# Reading an antibody interface on a UPF0029 domain

## The covered surface

The surface considered here joined the side of a helix to a neighbouring strand and a loop, mixing charged, greasy and aromatic side chains. It belonged to the UPF0029 domain-containing protein of *Phytophthora kernoviae*, a plant pathogen. The binder was an antibody Fv, a heavy chain (HC) paired with a light chain (LC). Its CDR loops, three per chain (H1 to H3 and L1 to L3), are the parts that usually touch a target.

All structures and outcomes below were computed, not measured, so experiments might disagree.

Target sequence: MAIIRRSGVKLGPGGLIRAYGAAAQEVLEQAEIIDKVPTQFLRVRTSFSYVDVVKRACEHFTAEFVSQEFTQDATFTLSVPVHNTTQFVDFVKTKSSGRVEVEEL

Starting design: VH: QVQLQQSGAELVRAGSSVKMSCKASGYTETLEYFNWVKQRPGQGLEWIGYIVLQSGYTSYNEKFKGKTTLTVDRSSSTAYMQLRSLTSEDAAVYFCARNTITFGRGTFYYEESWGQGTTLTVSS VL: DIQMTQTTSSLSASLGDRVTISCRASQDIFNDLNWYQQKPDGTVKLLIYYAKRLESGVPSRFSGSGSGTDYSLTISNLEHEDIATYFCQQLLDGVYTFGGGTKLEIK

Predicted starting complex, target first:
Amino acid sequence: MAIIRRSGVKLGPGGLIRAYGAAAQEVLEQAEIIDKVPTQFLRVRTSFSYVDVVKRACEHFTAEFVSQEFTQDATFTLSVPVHNTTQFVDFVKTKSSGRVEVEEL
Amino acid sequence: QVQLQQSGAELVRAGSSVKMSCKASGYTETLEYFNWVKQRPGQGLEWIGYIVLQSGYTSYNEKFKGKTTLTVDRSSSTAYMQLRSLTSEDAAVYFCARNTITFGRGTFYYEESWGQGTTLTVSS
Amino acid sequence: DIQMTQTTSSLSASLGDRVTISCRASQDIFNDLNWYQQKPDGTVKLLIYYAKRLESGVPSRFSGSGSGTDYSLTISNLEHEDIATYFCQQLLDGVYTFGGGTKLEIK
């Protein structure tokens, strides 16, 4: 299966097939990112001081918030592209001095 | 537009303490940080610390850790800042600012609003 | 602590001008930077968050740019209501540091 990358565009079930056929022509049209990349869930727990680090990591690495719980800590369930997971984890760990906990689900 | 109401101006004797308030109105399923900011006459903005409404979690600028205590009353959506052992250096306008993060599916929304400020005057 | 530097403390410009206010961080802050406007009456308002995102209700003549350690606020088509002091603030390390401010005046 071929993955066609298009800037900022998410394709439905038939779109991937159509986009594969159109890849030879894509040079002549707008470049759009196709959201066909496999994702996985991460559970992230952090003190409230590092919530902004998690938010920025999501922006940088195309992760999405799925759910959250606020108790003594902030706990997030995120959907993160598999190919970005190592970088996401490295980013949050580095910027929090190891205080952000990440669990792959 | 003001959604935060700060308590009125204070004139307080040096050496004593003062407690000022910041009341928010209207909120949803959100995460709320109440930040406090000091501004002395003719000077810039200096961050004091914040408190999280939902948990009571606090973070302080180290300069203010022995000077300030932040608390919240969750039932009234009111944040409090107490300053102790007042000196002339504490005379300033004190702002509260509420940072609200609302989480939706796949995204989040950020909103920040500032109170009008509370003027503190310290008498000798 | 991360230091935020606004080298220009005061700036004069004419109505209709395009002005740029600079802010430099002592280290990479990964766009975790806000811009604030403080009017002469003391009122403070968030203009830009996450370096480039316009806060709701802020005129589109305001824009943010930059990355890494160097950030800018640009005001196009300057109006009288833009007379204010502008502050940057970093939010990366849990200690939220302001820049020293840039006072904007109209000639």

Residues are numbered sequentially along each chain. On the target, the helix offered Asp52, Lys55, Arg56 and Glu59, the strands offered Glu64, Phe65 and Phe70, and a loop carried Phe48, Ser49 and Tyr50. The starting design was the first baseline. The model found no reliable placement for it, so its contacts were unknown.

## Light-chain loops and the heavy-chain rim

The first variant combined HC p.Thr30Asn in CDR-H1 with LC p.Leu91Tyr and LC p.Tyr96Phe in CDR-L3. What the old residues touched could not be said. The variant was predicted to bind worse than the baseline, which stayed unchanged. The new residues had no dependable contacts either, so nothing at the interface explained the result.

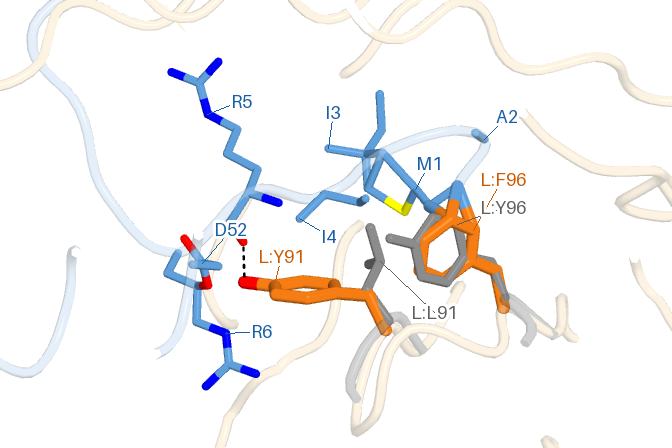
LC p.Leu91Tyr and LC p.Tyr96Phe, with the old side chains in gray, the new ones in orange and target residues, including Ile3, Arg5 and Asp52, in blue. These views use one predicted model apiece and draw its polar contacts as dashes; the discussion ignores those that don't recur across predictions.

Next came a single change in CDR-L1, LC p.Asp32Asn, which replaced a negative side chain with a neutral one of similar size. Asp32 had no established partner in the baseline. The predicted effect was negative, and the change was not kept. With no trustworthy placement for Asn32, the cause remained open.

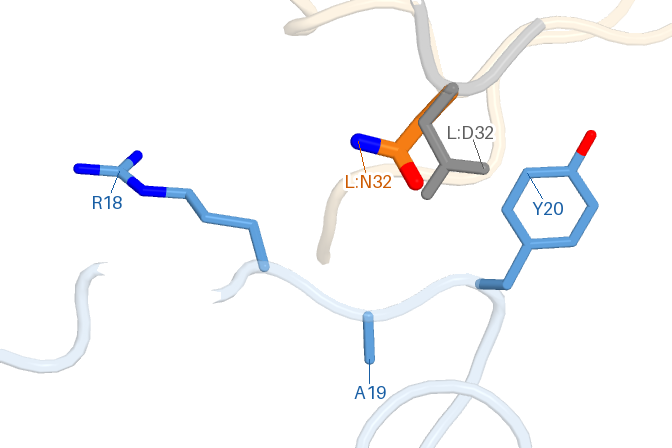
LC p.Asp32Asn, drawn with the target's Arg18, Ala19 and Tyr20.

Another variant joined HC p.Ser59Tyr in CDR-H2 to LC p.Leu91Gly and LC p.Gly94Gln in CDR-L3. Again, the baseline showed no reliable contacts for the old residues. This was a poorer predicted binder, and the baseline stood. Tyr59, Gly91 and Gln94 could not be placed against the target with any certainty, so the model gave no structural reason.

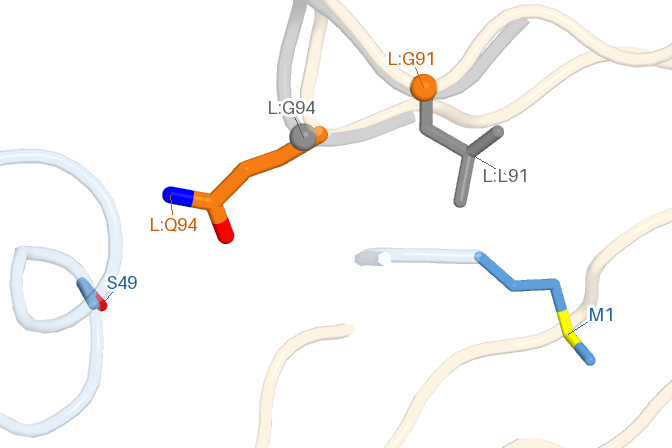
LC p.Leu91Gly and LC p.Gly94Gln, drawn with the target's Met1 and Ser49.

The following variant changed only the light chain: p.Phe30Tyr and p.Asp32Gln in CDR-L1, and p.Leu92Trp in CDR-L3. The contacts of the three original residues were still unknown. It scored below the baseline in the prediction and was set aside. Larger side chains had been added at positions 30 and 92, but without a settled arrangement their effect could not be traced.

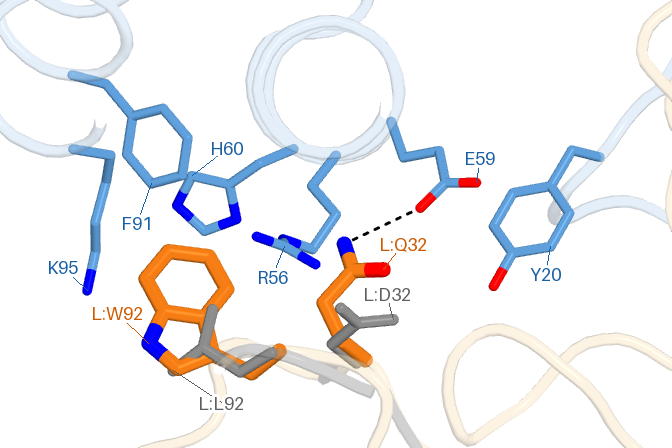
LC p.Asp32Gln and LC p.Leu92Trp, drawn with target residues including Arg56, Glu59, Phe91 and Lys95.

## The helix between the two chains

The next variant combined HC p.Asn99Arg in CDR-H3 with LC p.Asp32Asn in CDR-L1 and LC p.Asp93Tyr in CDR-L3. None of the old residues had a known contact. The variant was predicted to bind far better, and all three changes were carried forward in a new baseline. HC Arg99 now formed a salt bridge with target Asp52. LC Tyr93 packed against target Tyr50, Val53 and Lys95, and its side chain hydrogen-bonded to the backbone of Lys95. LC Asn32 only grazed target Asp52 and Arg56. The pairing of opposite charges at Asp52 probably helped, but the three changes arrived together and their shares are unknown.

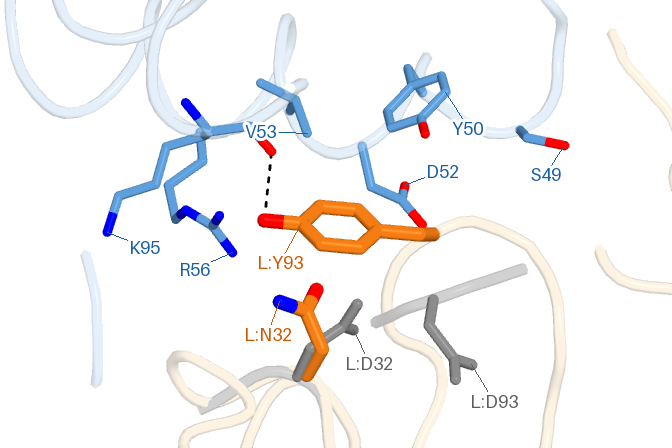
LC p.Asp32Asn and LC p.Asp93Tyr, drawn with target residues including Tyr50, Asp52, Val53, Arg56 and Lys95.

HC p.Val52Pro in CDR-H2, HC p.Thr107Asn in CDR-H3 and LC p.Tyr93Leu in CDR-L3 were then tested together. In the baseline, HC Val52 packed against target Phe48, HC Thr107 had no lasting contact, and LC Tyr93 held the contacts just described. The predicted effect was strongly negative, so the baseline was retained. The model no longer placed the binder reliably. Leucine has no aromatic ring to replace tyrosine's, which may have contributed, although the proline or asparagine could also have been responsible.

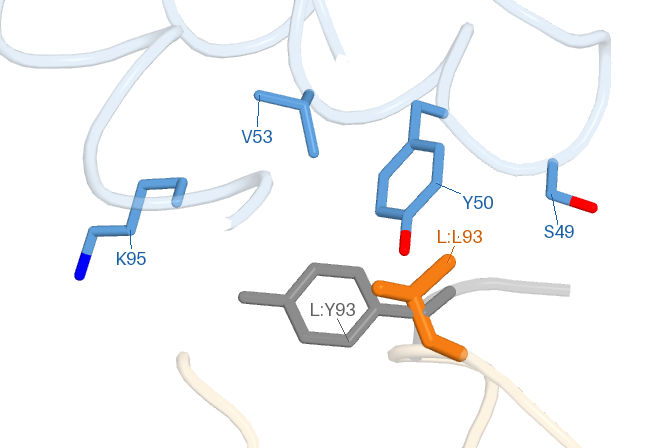
LC p.Tyr93Leu, drawn with the target's Ser49, Tyr50, Val53 and Lys95.

## The long CDR-H3 loop

Two neighbouring CDR-H3 residues changed in the next variant, HC p.Gly106Ser and HC p.Thr107Gly. Gly106 had lightly brushed target Phe65, while Thr107 had made no lasting contact. The pair was a better predicted binder than the baseline, and both changes were kept. The binder's placement shifted. Ser106 had no steady partner, and Gly107 took over the slight touch on Phe65. Such small contacts do not explain the gain.

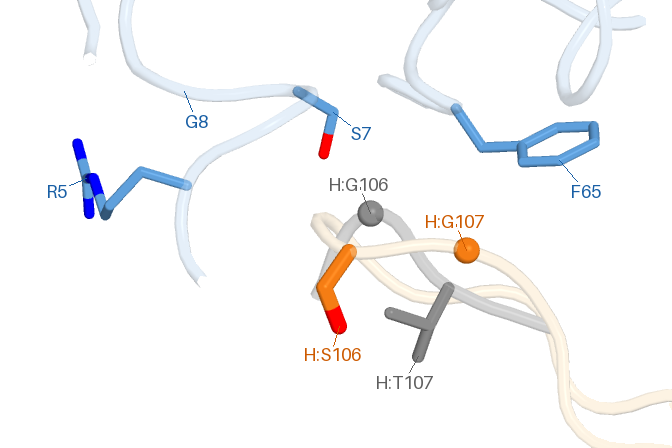
HC p.Gly106Ser and HC p.Thr107Gly, drawn with the target's Arg5, Ser7, Gly8 and Phe65.

Further along the same loop, HC p.Tyr110Glu was tested alone. Tyr110 had made only a marginal contact with target Lys55. The variant scored above the baseline in the prediction, and Glu110 was carried forward. It formed a salt bridge with Lys55, a likely source of the gain, despite lying near the like-charged target Asp52. Elsewhere, LC Phe30 gained packing on target Arg56, Phe91 and Lys95, while HC Phe108 lost its packing on Glu59 and Phe65, and LC Tyr50 lost its packing on Arg56.

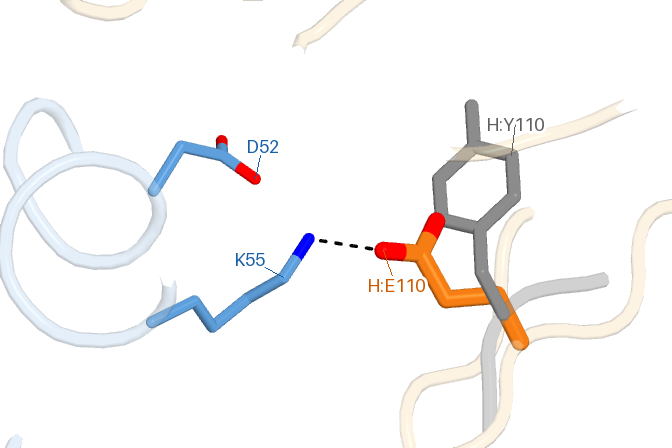
HC p.Tyr110Glu, drawn with the target's Asp52 and Lys55.

HC p.Phe103Ile was then paired with LC p.Asn32Lys. Phe103 packed against target Lys55, Phe65, Gln68, Phe70 and Phe76, whereas Asn32 only skimmed Asp52, Lys55 and Arg56. The variant was a far poorer predicted binder, and the baseline held. No reliable placement survived. Isoleucine is smaller than phenylalanine and not aromatic, so it may have covered this broad greasy patch less well, but the new lysine could also have done harm.

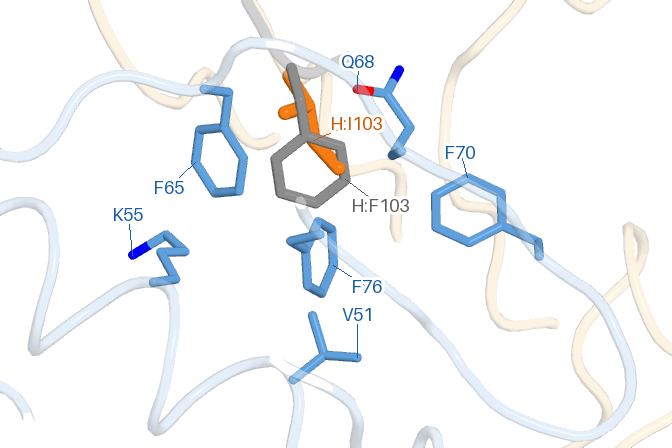
HC p.Phe103Ile, drawn with target residues including Lys55, Phe65, Gln68, Phe70 and Phe76.

The next variant held HC p.Ile101Val and LC p.Tyr96Ser. Ile101 packed against target Lys55, and Tyr96 lightly touched Asp52. Binding was predicted to be worse, and neither change was adopted. Val101 still packed on Lys55, but Ser96 had no steady contact. The placement also shifted: HC Arg105 lost its salt bridge with target Glu64, and LC Phe30 lost its packing on Arg56 and Phe91, while HC Phe108 and LC Tyr50 gained contacts. With so much moving at once, the cause could not be singled out.

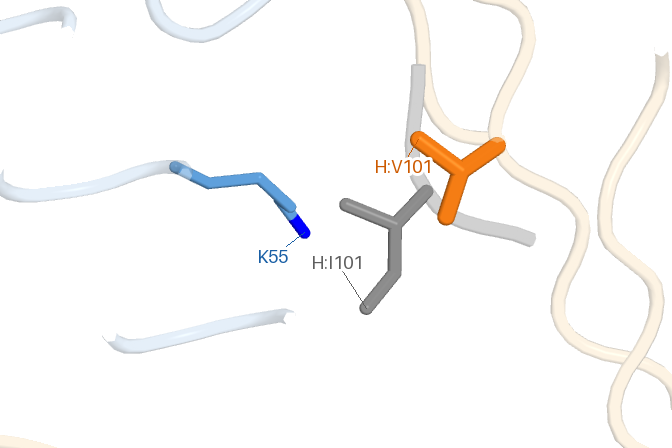
HC p.Ile101Val, drawn with the target's Lys55.

## From CDR-H2 to the strand

HC p.Tyr50His in CDR-H2 was the next single change. Tyr50 had made only slight contact with target Phe48 and Ser49. The predicted effect was close to neutral, and the baseline kept its tyrosine. His50 made no steady contact, which suggests that the original touch mattered little.

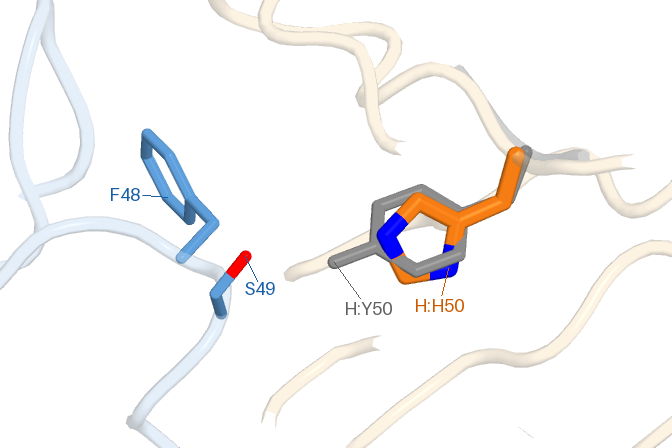
HC p.Tyr50His, drawn with the target's Phe48 and Ser49.

In CDR-H3, HC p.Gly104Thr replaced the smallest residue with a larger, polar one. Gly104 had just reached target Phe65. The variant was predicted to bind about as well as the baseline and was not adopted. Thr104 kept the same light contact, and the neighbouring HC Arg105 gained packing on target Glu64. The nearly unchanged contact at Phe65 fits the nearly unchanged prediction.

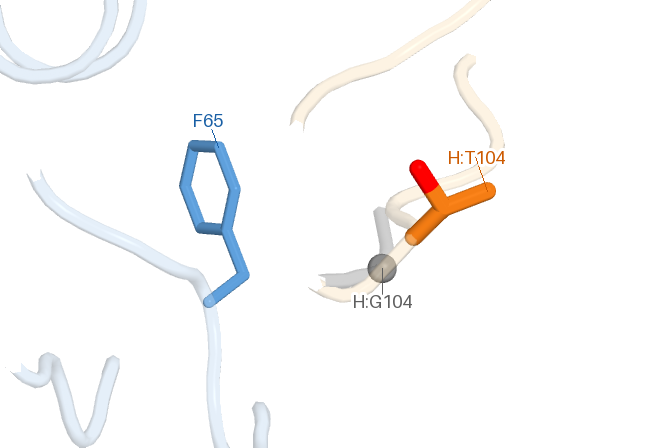
HC p.Gly104Thr, drawn with the target's Phe65.

One residue further on, HC p.Arg105Met removed a positive charge. Arg105 had formed a salt bridge with target Glu64. Even so, the variant scored level with the baseline in the prediction, which remained in place. Uncharged Met105 could not form that bridge and only brushed Glu64 and Phe65. The salt bridge therefore probably added little to the predicted binding.

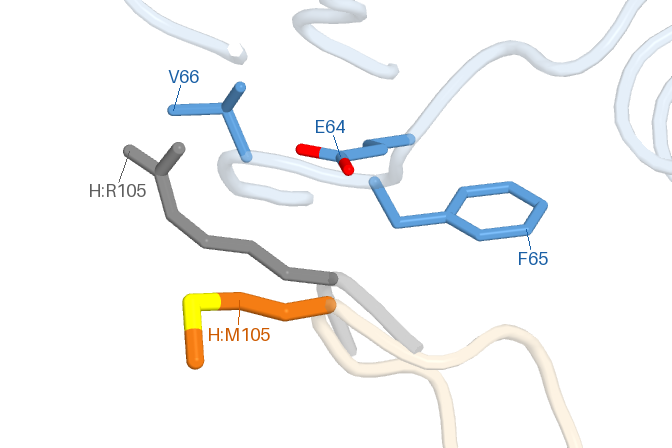
HC p.Arg105Met, drawn with the target's Glu64, Phe65 and Val66.

## Back to the helix and its flanking loop

A triple variant brought together HC p.Phe108Trp, LC p.Asn32Asp and LC p.Tyr93Phe. Phe108 packed on target Lys55, Asn32 lay lightly against Asp52, Lys55 and Arg56, and Tyr93 packed on Tyr50, Val53 and Lys95. It was a poorer predicted binder, so the baseline did not change. Trp108 kept Lys55 and added Phe65, and Phe93 kept all of tyrosine's packing. Asp32 formed a salt bridge with Arg56 but sat near the like-charged Asp52. LC Phe30 also lost its packing on target Phe91. These mixed gains and losses do not identify a cause.

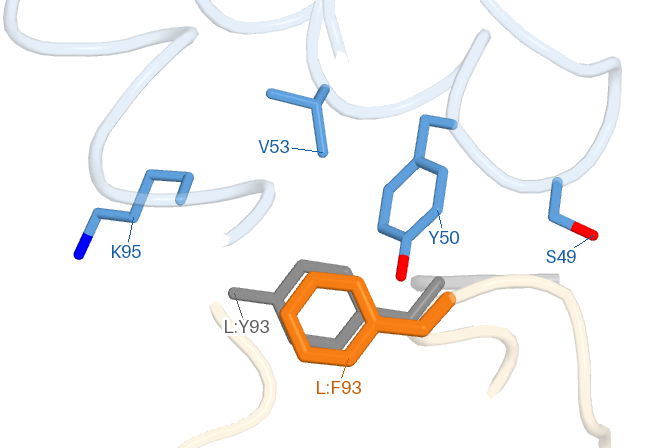
LC p.Tyr93Phe, drawn with the target's Ser49, Tyr50, Val53 and Lys95.

HC p.Arg99Ser was next combined with LC p.Leu91Phe. Arg99 had its salt bridge with target Asp52, though it also lay near the like-charged Lys55. Leu91 had only a faint contact with Asp52. The predicted effect was negative, and the baseline was kept. Ser99 had no steady contact, while Phe91 packed on Asp52. As the placement shifted, HC Phe103 lost its packing on Lys55, and LC Phe30 lost Arg56 and Phe91. Neutral serine cannot replace arginine's salt bridge, which may explain part of the decline.

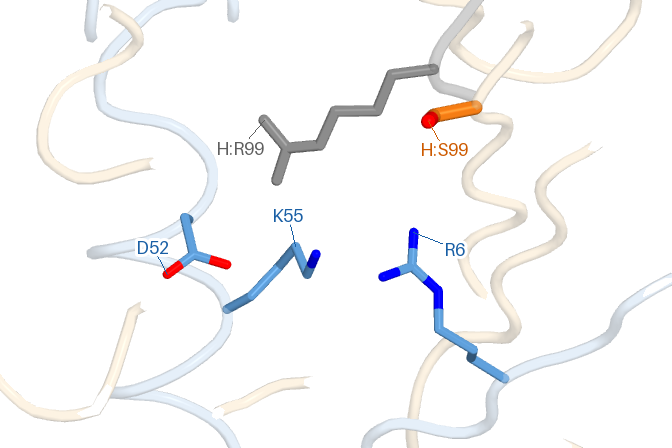
HC p.Arg99Ser, drawn with the target's Arg6, Asp52 and Lys55.

The next variant paired HC p.Ser55Ala in CDR-H2 with LC p.Tyr93His. Ser55 packed on target Phe48, and Tyr93 on Tyr50, Val53 and Lys95. The two changes together left the prediction about level with the baseline, and neither was adopted. Ala55 still packed on Phe48. His93 packed on Tyr50, and its side chain hydrogen-bonded to the backbone of Lys95. Histidine is also aromatic, so it may have partly stood in for tyrosine, even as the placement shifted and contacts changed elsewhere.

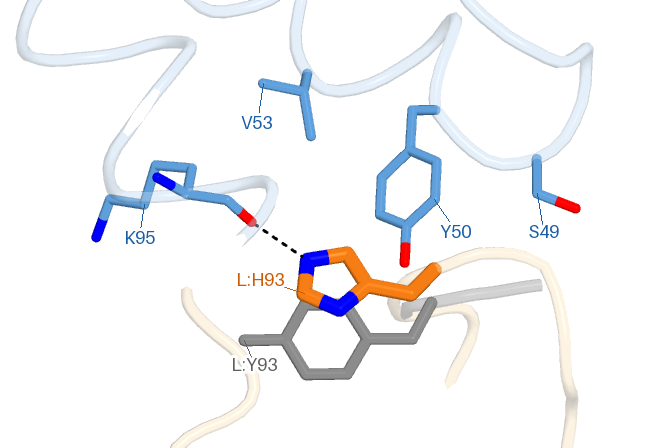
LC p.Tyr93His, drawn with the target's Ser49, Tyr50, Val53 and Lys95.

Another triple variant held HC p.Tyr50Glu, LC p.Asn32Gln and LC p.Tyr93Thr. Tyr50 made slight contact with target Phe48 and Ser49, Asn32 with Asp52, Lys55 and Arg56, and Tyr93 packed as before. The variant was predicted to bind far worse, and the baseline stood. Glu50 gained a hydrogen bond to Ser49, and Gln32 grazed Asp52 and Val53, but Thr93 had no steady contact. Threonine is small and not aromatic, so losing the ring at position 93 may have weighed heavily, though the changes were not separated.

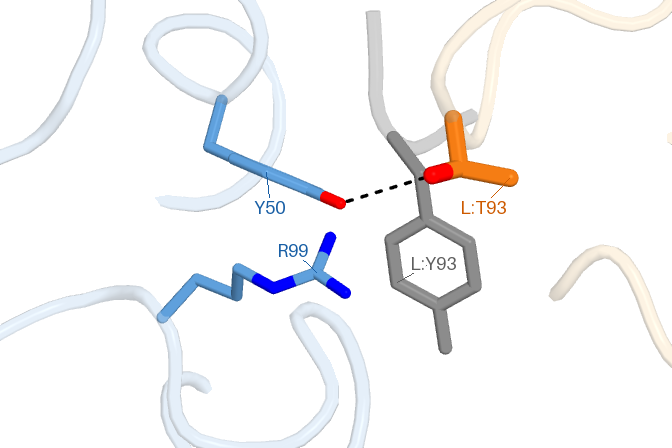
LC p.Tyr93Thr, drawn with the target's Tyr50 and Arg99.

## The best design

The best predicted binder was the baseline set by HC p.Tyr110Glu. Relative to the start, it carried HC p.Asn99Arg, p.Gly106Ser, p.Thr107Gly and p.Tyr110Glu, with LC p.Asp32Asn and p.Asp93Tyr. It was predicted to bind far better than the starting design, and the model placed it with confidence.

Best design: VH: QVQLQQSGAELVRAGSSVKMSCKASGYTETLEYFNWVKQRPGQGLEWIGYIVLQSGYTSYNEKFKGKTTLTVDRSSSTAYMQLRSLTSEDAAVYFCARRTITFGRSGFYEEESWGQGTTLTVSS VL: DIQMTQTTSSLSASLGDRVTISCRASQDIFNNLNWYQQKPDGTVKLLIYYAKRLESGVPSRFSGSGSGTDYSLTISNLEHEDIATYFCQQLLYGVYTFGGGTKLEIK

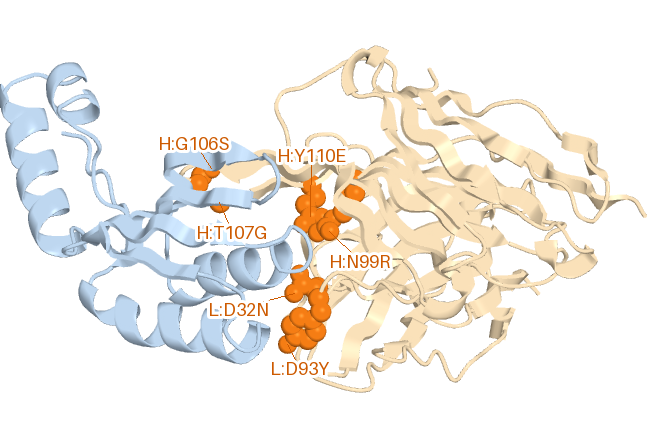
The whole complex, with the target in pale blue, the binder in pale orange and the side chains that differ from the start as orange spheres.

## What this target wants from a binder

The predictions favored an aromatic side chain at LC 93, against target Tyr50, Val53 and Lys95. Leucine and threonine appeared there in far poorer variants, while histidine appeared in one that held level. Phenylalanine kept the packing but came in a poorer variant, and every one of these changes had companions.

Charge mattered along the helix. Glutamate at HC 110, facing Lys55, had the clearest support because it was tested alone. Arginine at HC 99, facing Asp52, was also favored, with less certainty. A salt bridge was no guarantee of a gain, since losing the one between HC Arg105 and target Glu64 changed little.

On the greasy strand, the predictions favored keeping the large aromatic HC Phe103. Around target Phe48, HC Leu31, Tyr33, Val52, Ser55 and Tyr57 formed a packed cluster. Proline at position 52 appeared only in a far poorer variant, alanine at 55 was tolerated alongside another change, and Leu31, Tyr33 and Tyr57 were never varied.

The predictions advise against small or non-aromatic residues at LC 93, against shrinking HC Phe103, and against giving up the charge at HC 99. HC 50, 104 and 105 tolerated single changes, so they leave more freedom. LC 32 remains unresolved: asparagine was poorer alone in the starting design, yet was part of the best one.